The target is a carboxypeptidase regulatory-like domain-containing protein from Planctomycetaceae.

Target sequence: MLKLKILSLGILLLAGCGGATDRDATYSVKGKVIYNGSPVAQANVMFVPENGRPASGTSDDQGEFTLTTYTSGDGAQPGEHQVLVTKLEPASPNDPYATRKSLVPEKYGELKTSPLKQSINTGDNSEITIELKD

Starting minibinder: QRNFKGKIKLFGFNPMIGGEPTQVFVWLTPKDKDAEDIDEEELEAIVKDYDDEEELEEALEEYAEEKGYDADFVFLRLN

Here is the predicted structure of the unmutated complex.
């Protein structure tokens, strides 16, 4: 096992002028996840653009999240996104591979079924609310 | 490097990695118009075949290269 450095960047590069085409512009995104009127803590949130790299975050105890695409807190690409939210019950101590129950409707956790959409602007994206319901 | 701007293909899977439920997103950016079609079942088989994140990334990158794509990934441990 040689996992010396999990730095997924063996950048022997090069040098060079920074890759001006390596990253798309991103804009700060902050929001809150609510399920049936209550905040959802510790949920995984993913914003998936039509074309480009997804942004992700985890909600806090108040259901609030901040998105990251490349560098912590840098937000998401502008445009229309499909939103995914997942939260599972804790693993069973007796069988950690047992199927874990979803604590939010499962449809929100899959690209094929999530009905959630959110547009991201090049300006203010700090009051987004993602509402889940039964 | 500049170039062809093909449609990105995005896939999502929920495997167990290292004993933990994990959401894996893979997006494949075609390098040019000759990139082959992607079969989601082949990707799913790769995702299910590995229990280690680094080994999975290497396998997905190799698969993507063989098909003519650049690959990128997001791994999220499900809470």

All structures and outcomes here are model predictions, and none has been checked by experiment.

Step 1 made the binder swaps L10Q and P21Q, and predicted affinity increased. L10, in the first strand, had rested against target V48 and L111, whereas Q10 hydrogen-bonded to the backbone of the target's P49–G52 loop. In the second strand, Q21 kept proline's contact with target R100, added a hydrogen bond to its backbone and reached L88 and T99. Glutamine's amide suits exposed backbone, so either swap may have contributed. This design became the current lead.

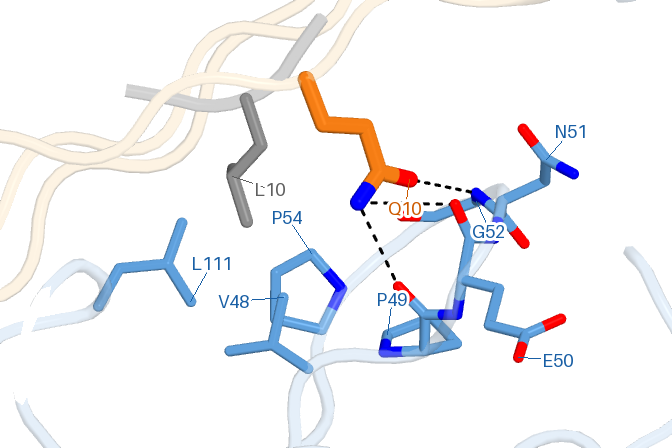
L10Q beside target V48, P49–G52 and L111, with the old side chain in gray, the new one in orange and target residues in blue. These views use one predicted model apiece and draw its polar contacts as dashes; the description keeps to bonds found in a majority of the models.

Step 2 tried Q21P, D70V and R77Y, which scored below the current lead. Proline still touched target L88 but lost T99 and R100, and it has no donor to replace glutamine's hydrogen bond. Binder position 70 had no lasting target contact either way, and position 77 only brushed the target, making position 21 the likeliest cause.

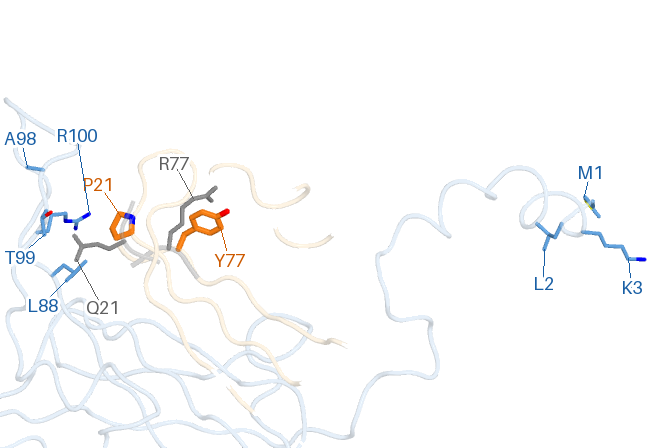
Q21P and R77Y, with target M1–K3, L88 and A98–R100.

With Q10F, E61L and A71W in step 3, computed binding went down. Phenylalanine gave up Q10's hydrogen bonds to the target's P49–G52 backbone and merely grazed the area. Neither L61 nor W71 engaged the target. Like the original leucine, an aromatic ring probably has little to offer these polar backbone groups.

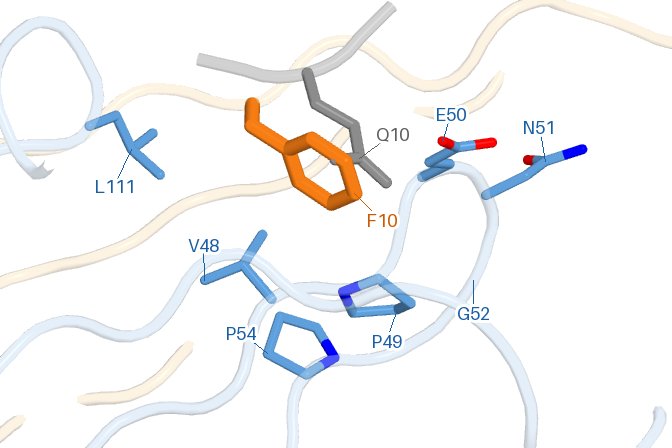
Q10F near target V48, P49–G52, P54 and L111.

Step 4 paired T29V with R77Y and was expected to hurt binding. Binder position 29, in the second strand, stayed clear of the target, while Y77 skimmed target N44 much as arginine had. The binder moved and Q10 lost its bond to the backbone of target N51, but the swapped residues' own contacts don't explain the drop.

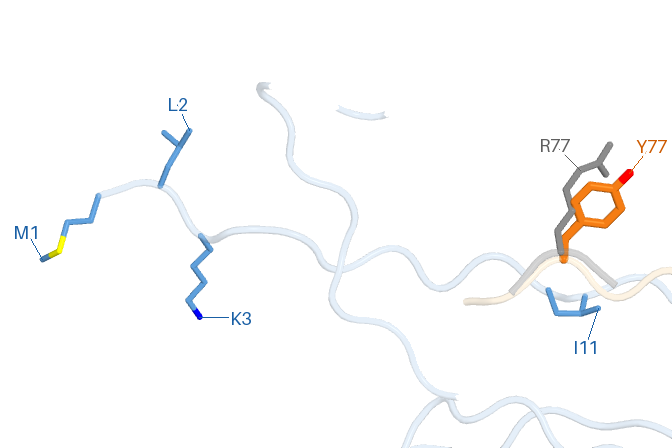
R77Y with target M1, L2, K3 and I11.

Predicted affinity decreased with K48S and L78A in step 5. Binder position 48 is a helix site with no stable target contact. L78, near the binder's C-terminus, had lain against target T86 and L88, and alanine reached only L88. A methyl group probably fills too little of that space, though Q10 also lost most of its hydrogen bonding as the binder resettled.

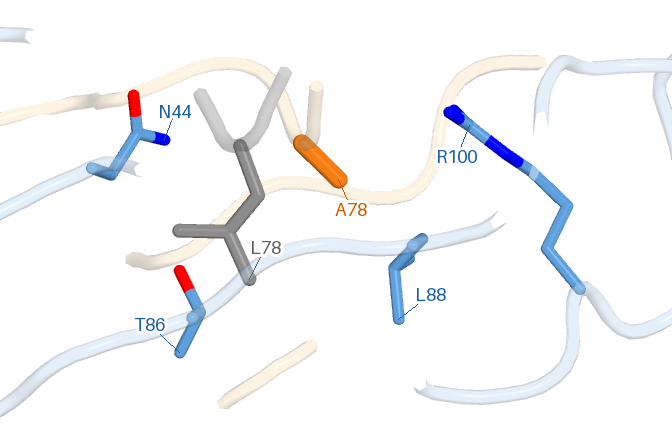
L78A among target N44, T86, L88 and R100.

Step 6, E57H with A71G, scored below the current lead. The old residues had only faint contacts with target L9 and L14 respectively, and the new ones had no steady partners. Glycine may have loosened the binder's third strand. The effect looks indirect, since binder Q10 lost its bonds to target N51 and G52.

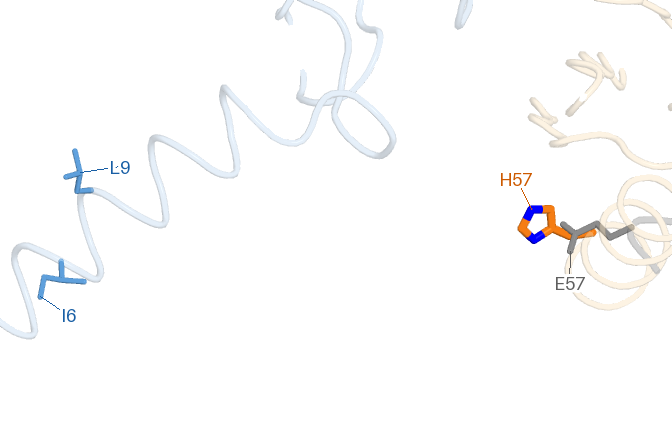
E57H near target I6 and L9.

In step 7, F11V and N79D lowered computed binding. Both residues at binder position 11 just grazed target L111. The terminal N79 had nestled against target N44 and hydrogen-bonded to it, while also pairing backbones with L88. D79 kept only a bond from its backbone to target R100. Aspartate lacks asparagine's donor group and adds charge beside the terminal carboxylate, which may explain the loss.

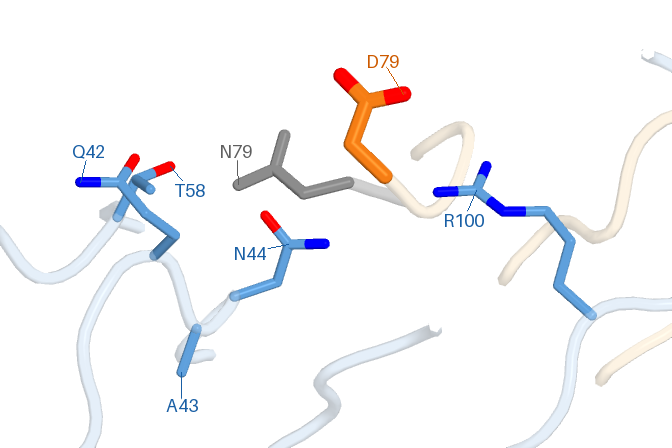
N79D with target Q42, A43, N44, T58 and R100.

Step 8 introduced I8T and D72W, and predicted affinity fell sharply. The binder docked in a different way, with loop residue 8 moving from target N51 to V48 and P54. D72 had hardly met the target, but W72 lay across target M46, R53 and P54. The tryptophan may have competed for the surface used by the binder's F25 and W27.

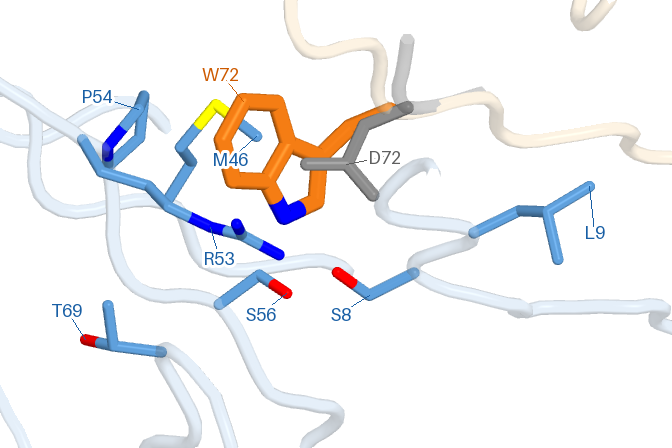
D72W, with the old binder overlaid on the new pose, near target M46, R53, P54 and S56.

Step 9 combined I8T with F75H and scored below the current lead. The shorter threonine kept only a trace of isoleucine's contact with target N51. In the third strand, histidine lost the contact F75 had made with target I6. Both swaps removed nonpolar surface, and either could be responsible.

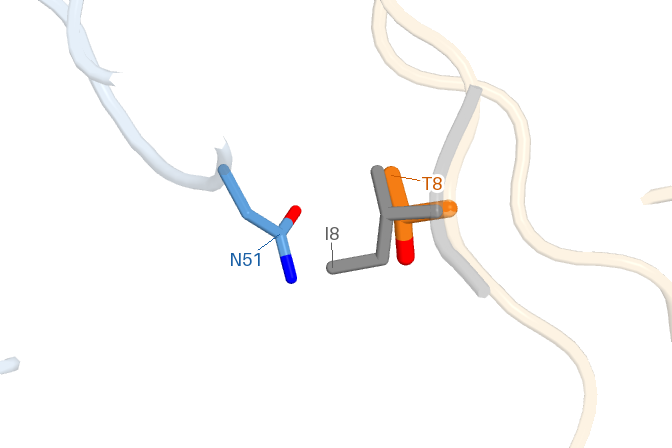
I8T beside target N51.

Step 10 brought Q23Y, L76M and R77Y, and predicted affinity rose sharply. Q23, in the second strand, had hydrogen-bonded to the backbone of target G109. Tyrosine instead settled against target M46 and L84, a hydrophobic patch well suited to a flat ring. M76 kept leucine's contact with M46 and extended to N44, while binder N79 gained a bond to the backbone of target Q42. Y77 still only brushed N44 and had appeared in two losing designs, so Y23 and M76 are the more plausible contributors. All three swaps were carried into the current lead.

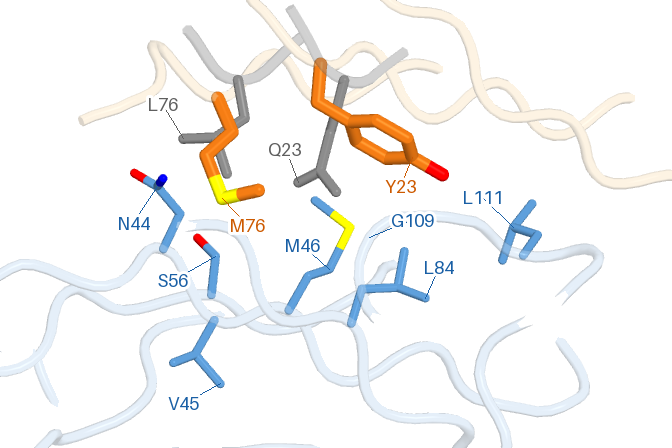
Q23Y and L76M with target N44, M46, S56, L84 and G109.

Computed binding dropped steeply in step 11, with W27L and V74W. Binder W27 had covered target G52, R53 and P54, and leucine reached only G52. On the adjacent strand, W74 touched the same R53 and P54 that valine had. A broad ring is a good partner for proline and the flat end of arginine, but supplying it from position 74 apparently could not replace W27. The binder's tail also lost bonds to target L88 and R100.

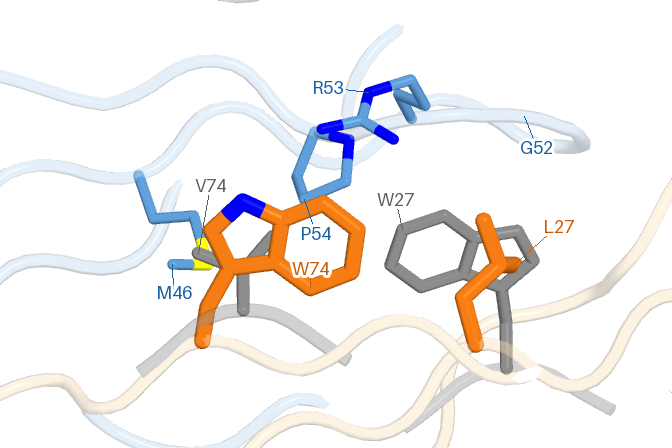
V74W and W27L against target M46, G52, R53 and P54.

Step 12 made I8N and D70Y, which scored above the current lead. I8 had simply leaned on target N51. N8 kept that contact, bonded to N51 through its own backbone and added a hydrogen bond to the backbone of G52. Binder position 70 remained out of steady contact, so the gain probably came from a small amide fitting this polar turn. Both swaps were kept.

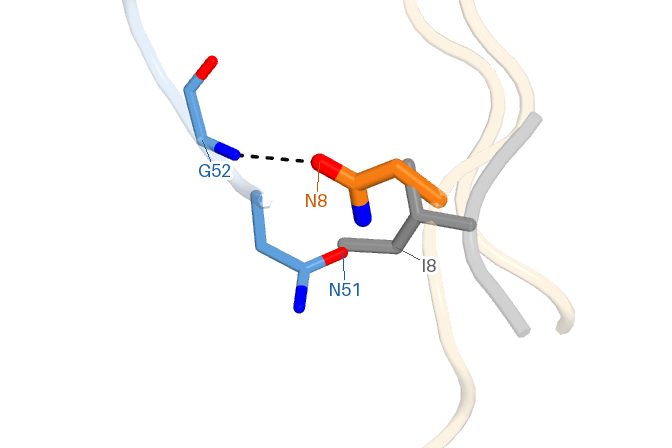
I8N next to target N51 and G52.

N8I and Y23R, in step 13, were expected to hurt binding badly. Restoring isoleucine removed the hydrogen bonds to target N51 and G52. Arginine still lay along target M46 and L84 and even bonded to T86 and the backbone of G109, but binder Q21 lost hold of target R100. A flexible, charged chain may suit that patch less than tyrosine does, although the change at position 8 could account for part of the fall.

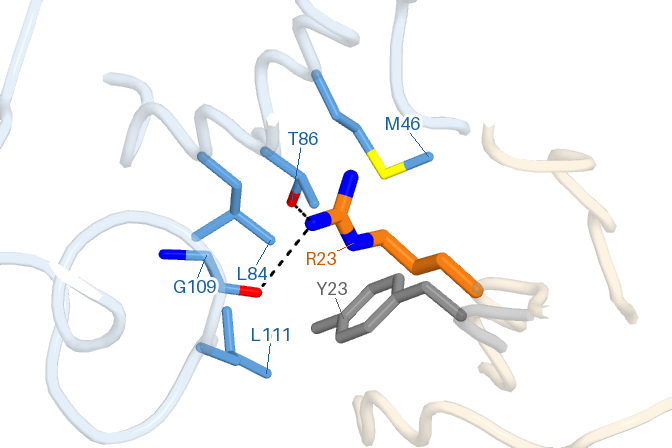
Y23R with target M46, L84, T86, G109 and L111.

Step 14 tried Q1H, E57V and E61L, and predicted affinity decreased. At the binder's N-terminus, histidine found contact and a hydrogen bond with target D22, where glutamine had had no partner. The two second-helix positions made no lasting target contact before or after. Binder N8 lost its bond to target G52, so a new peripheral contact may not have made up for disturbing the main site.

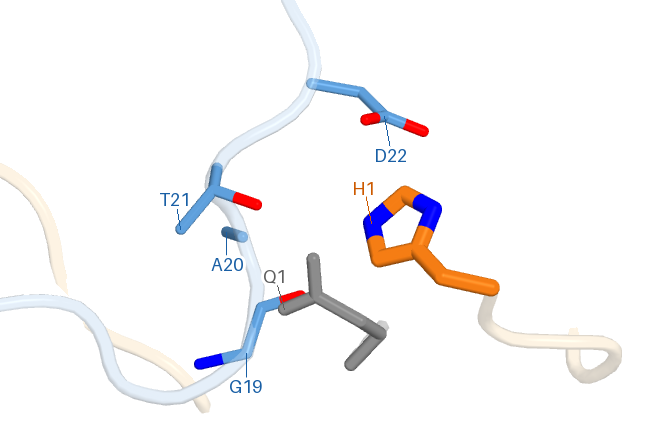
Q1H, with the old binder overlaid on the new pose, beside target G19–D22.

Step 15, Y23W with E58L, scored far below the current lead. Tryptophan kept target M46 and L84, spread onto N44, V45, V85 and T86, and hydrogen-bonded to the backbone of G109. Binder position 58 stayed off the target. Meanwhile the binder shifted, and N8 lost its grip on target N51 and G52. The larger ring may have levered that loop away despite touching more surface itself.

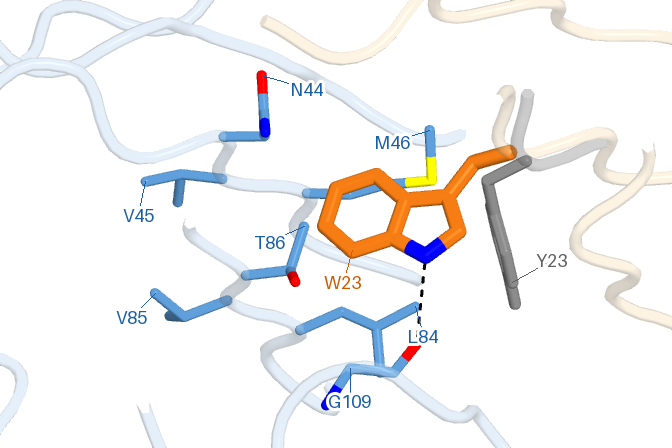
Y23W among target N44–M46, L84–T86 and G109.

Computed binding went down with F25I and L78V in step 16. F25, in the second strand, had spanned target M46, V48, P54 and L111, and isoleucine no longer reached V48. V78 kept target L88 but lost N44, T86 and the bond from its backbone to R100. Both smaller side chains probably left gaps, echoing the alanine tried at position 78.

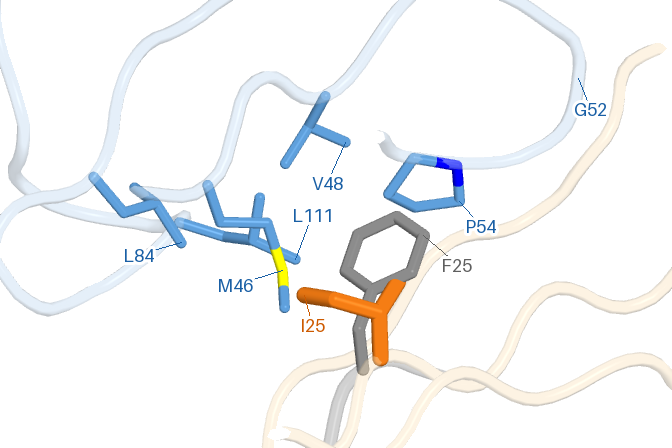
F25I with target M46, V48, P54, L84 and L111.

Step 17 made F11L, E40D and L78Y, and predicted affinity decreased greatly. Binder position 11 remained marginal to target L111. E40, in the first helix, had formed a salt bridge with target K112, which vanished with aspartate, presumably for lack of reach. Y78 touched target N44, T86 and L88 as leucine had, but its backbone no longer bonded to R100. Binder N8 and Q10 also lost bonds to the target loop, so no single swap can be blamed.

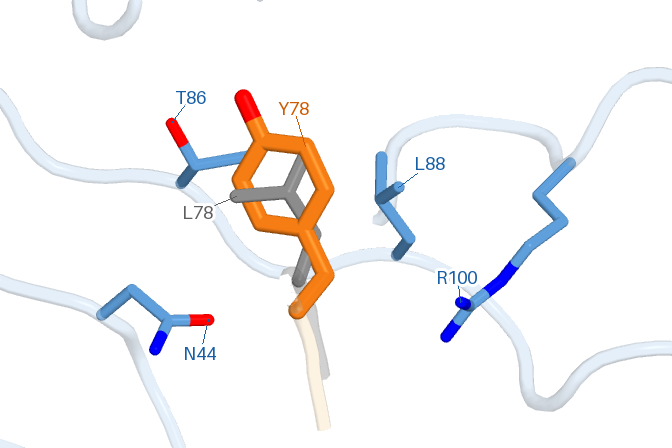
L78Y with target N44, T86, L88 and R100.

In step 18, E20R, Q21P and D39S scored below the current lead. The binder's loop positions 20 and 39 had no steady target partners in either form. Proline stayed against target L88 and R100 but again lost the hydrogen bond to R100's backbone, and the binder's tail lost bonds to both residues. As in step 2, this points to the value of glutamine's amide.

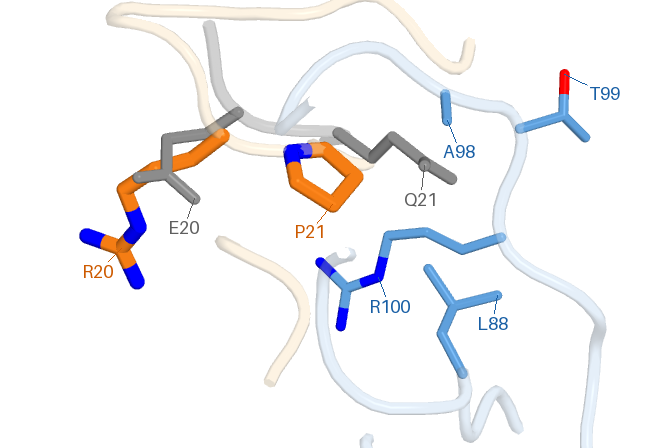
Q21P and E20R near target L88 and A98–R100.

The best design overall came from step 12 and carried I8N, L10Q, P21Q, Q23Y, D70Y, L76M and R77Y. Its predicted affinity was far above the starting design's, and its interface was modelled with confidence.

Final sequence: QRNFKGKNKQFGFNPMIGGEQTYVFVWLTPKDKDAEDIDEEELEAIVKDYDDEEELEEALEEYAEEKGYYADFVFMYLN

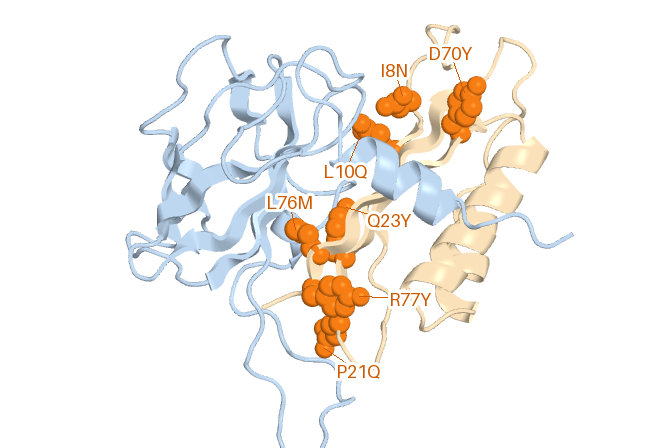
The whole final complex, with the target in pale blue, the binder in pale orange and side chains that differ from the start as orange spheres.

For this target, the predictions favor a nonpolar center edged with hydrogen bonds. The center is an aromatic row on the binder's second strand, with Y23 over target M46 and L84, F25 over M46, V48, P54 and L111, and W27 over G52–P54. Binder V74 and M76 support it from the next strand. At the edges, amides are favored, with N8 and Q10 facing the target's P49–G52 loop, Q21 facing the backbone of R100, and N79 facing Q42 and N44. A mid-sized leucine at binder position 78 fits against target T86 and L88, and glutamate at 40 is long enough to reach target K112.

Most swaps were tested in groups, so individual preferences are inferences. With that caveat, the predictions argue against replacing those amides with nonpolar or acidic residues, shrinking the rings at 25 and 27, placing arginine at 23, or putting tryptophan at 23, 72 or 74. They also disfavor much smaller or larger residues at 78 and a shorter acid at 40. Extra contacts at one position did not raise computed binding when the binder lost its hold on the target's P49–G52 loop.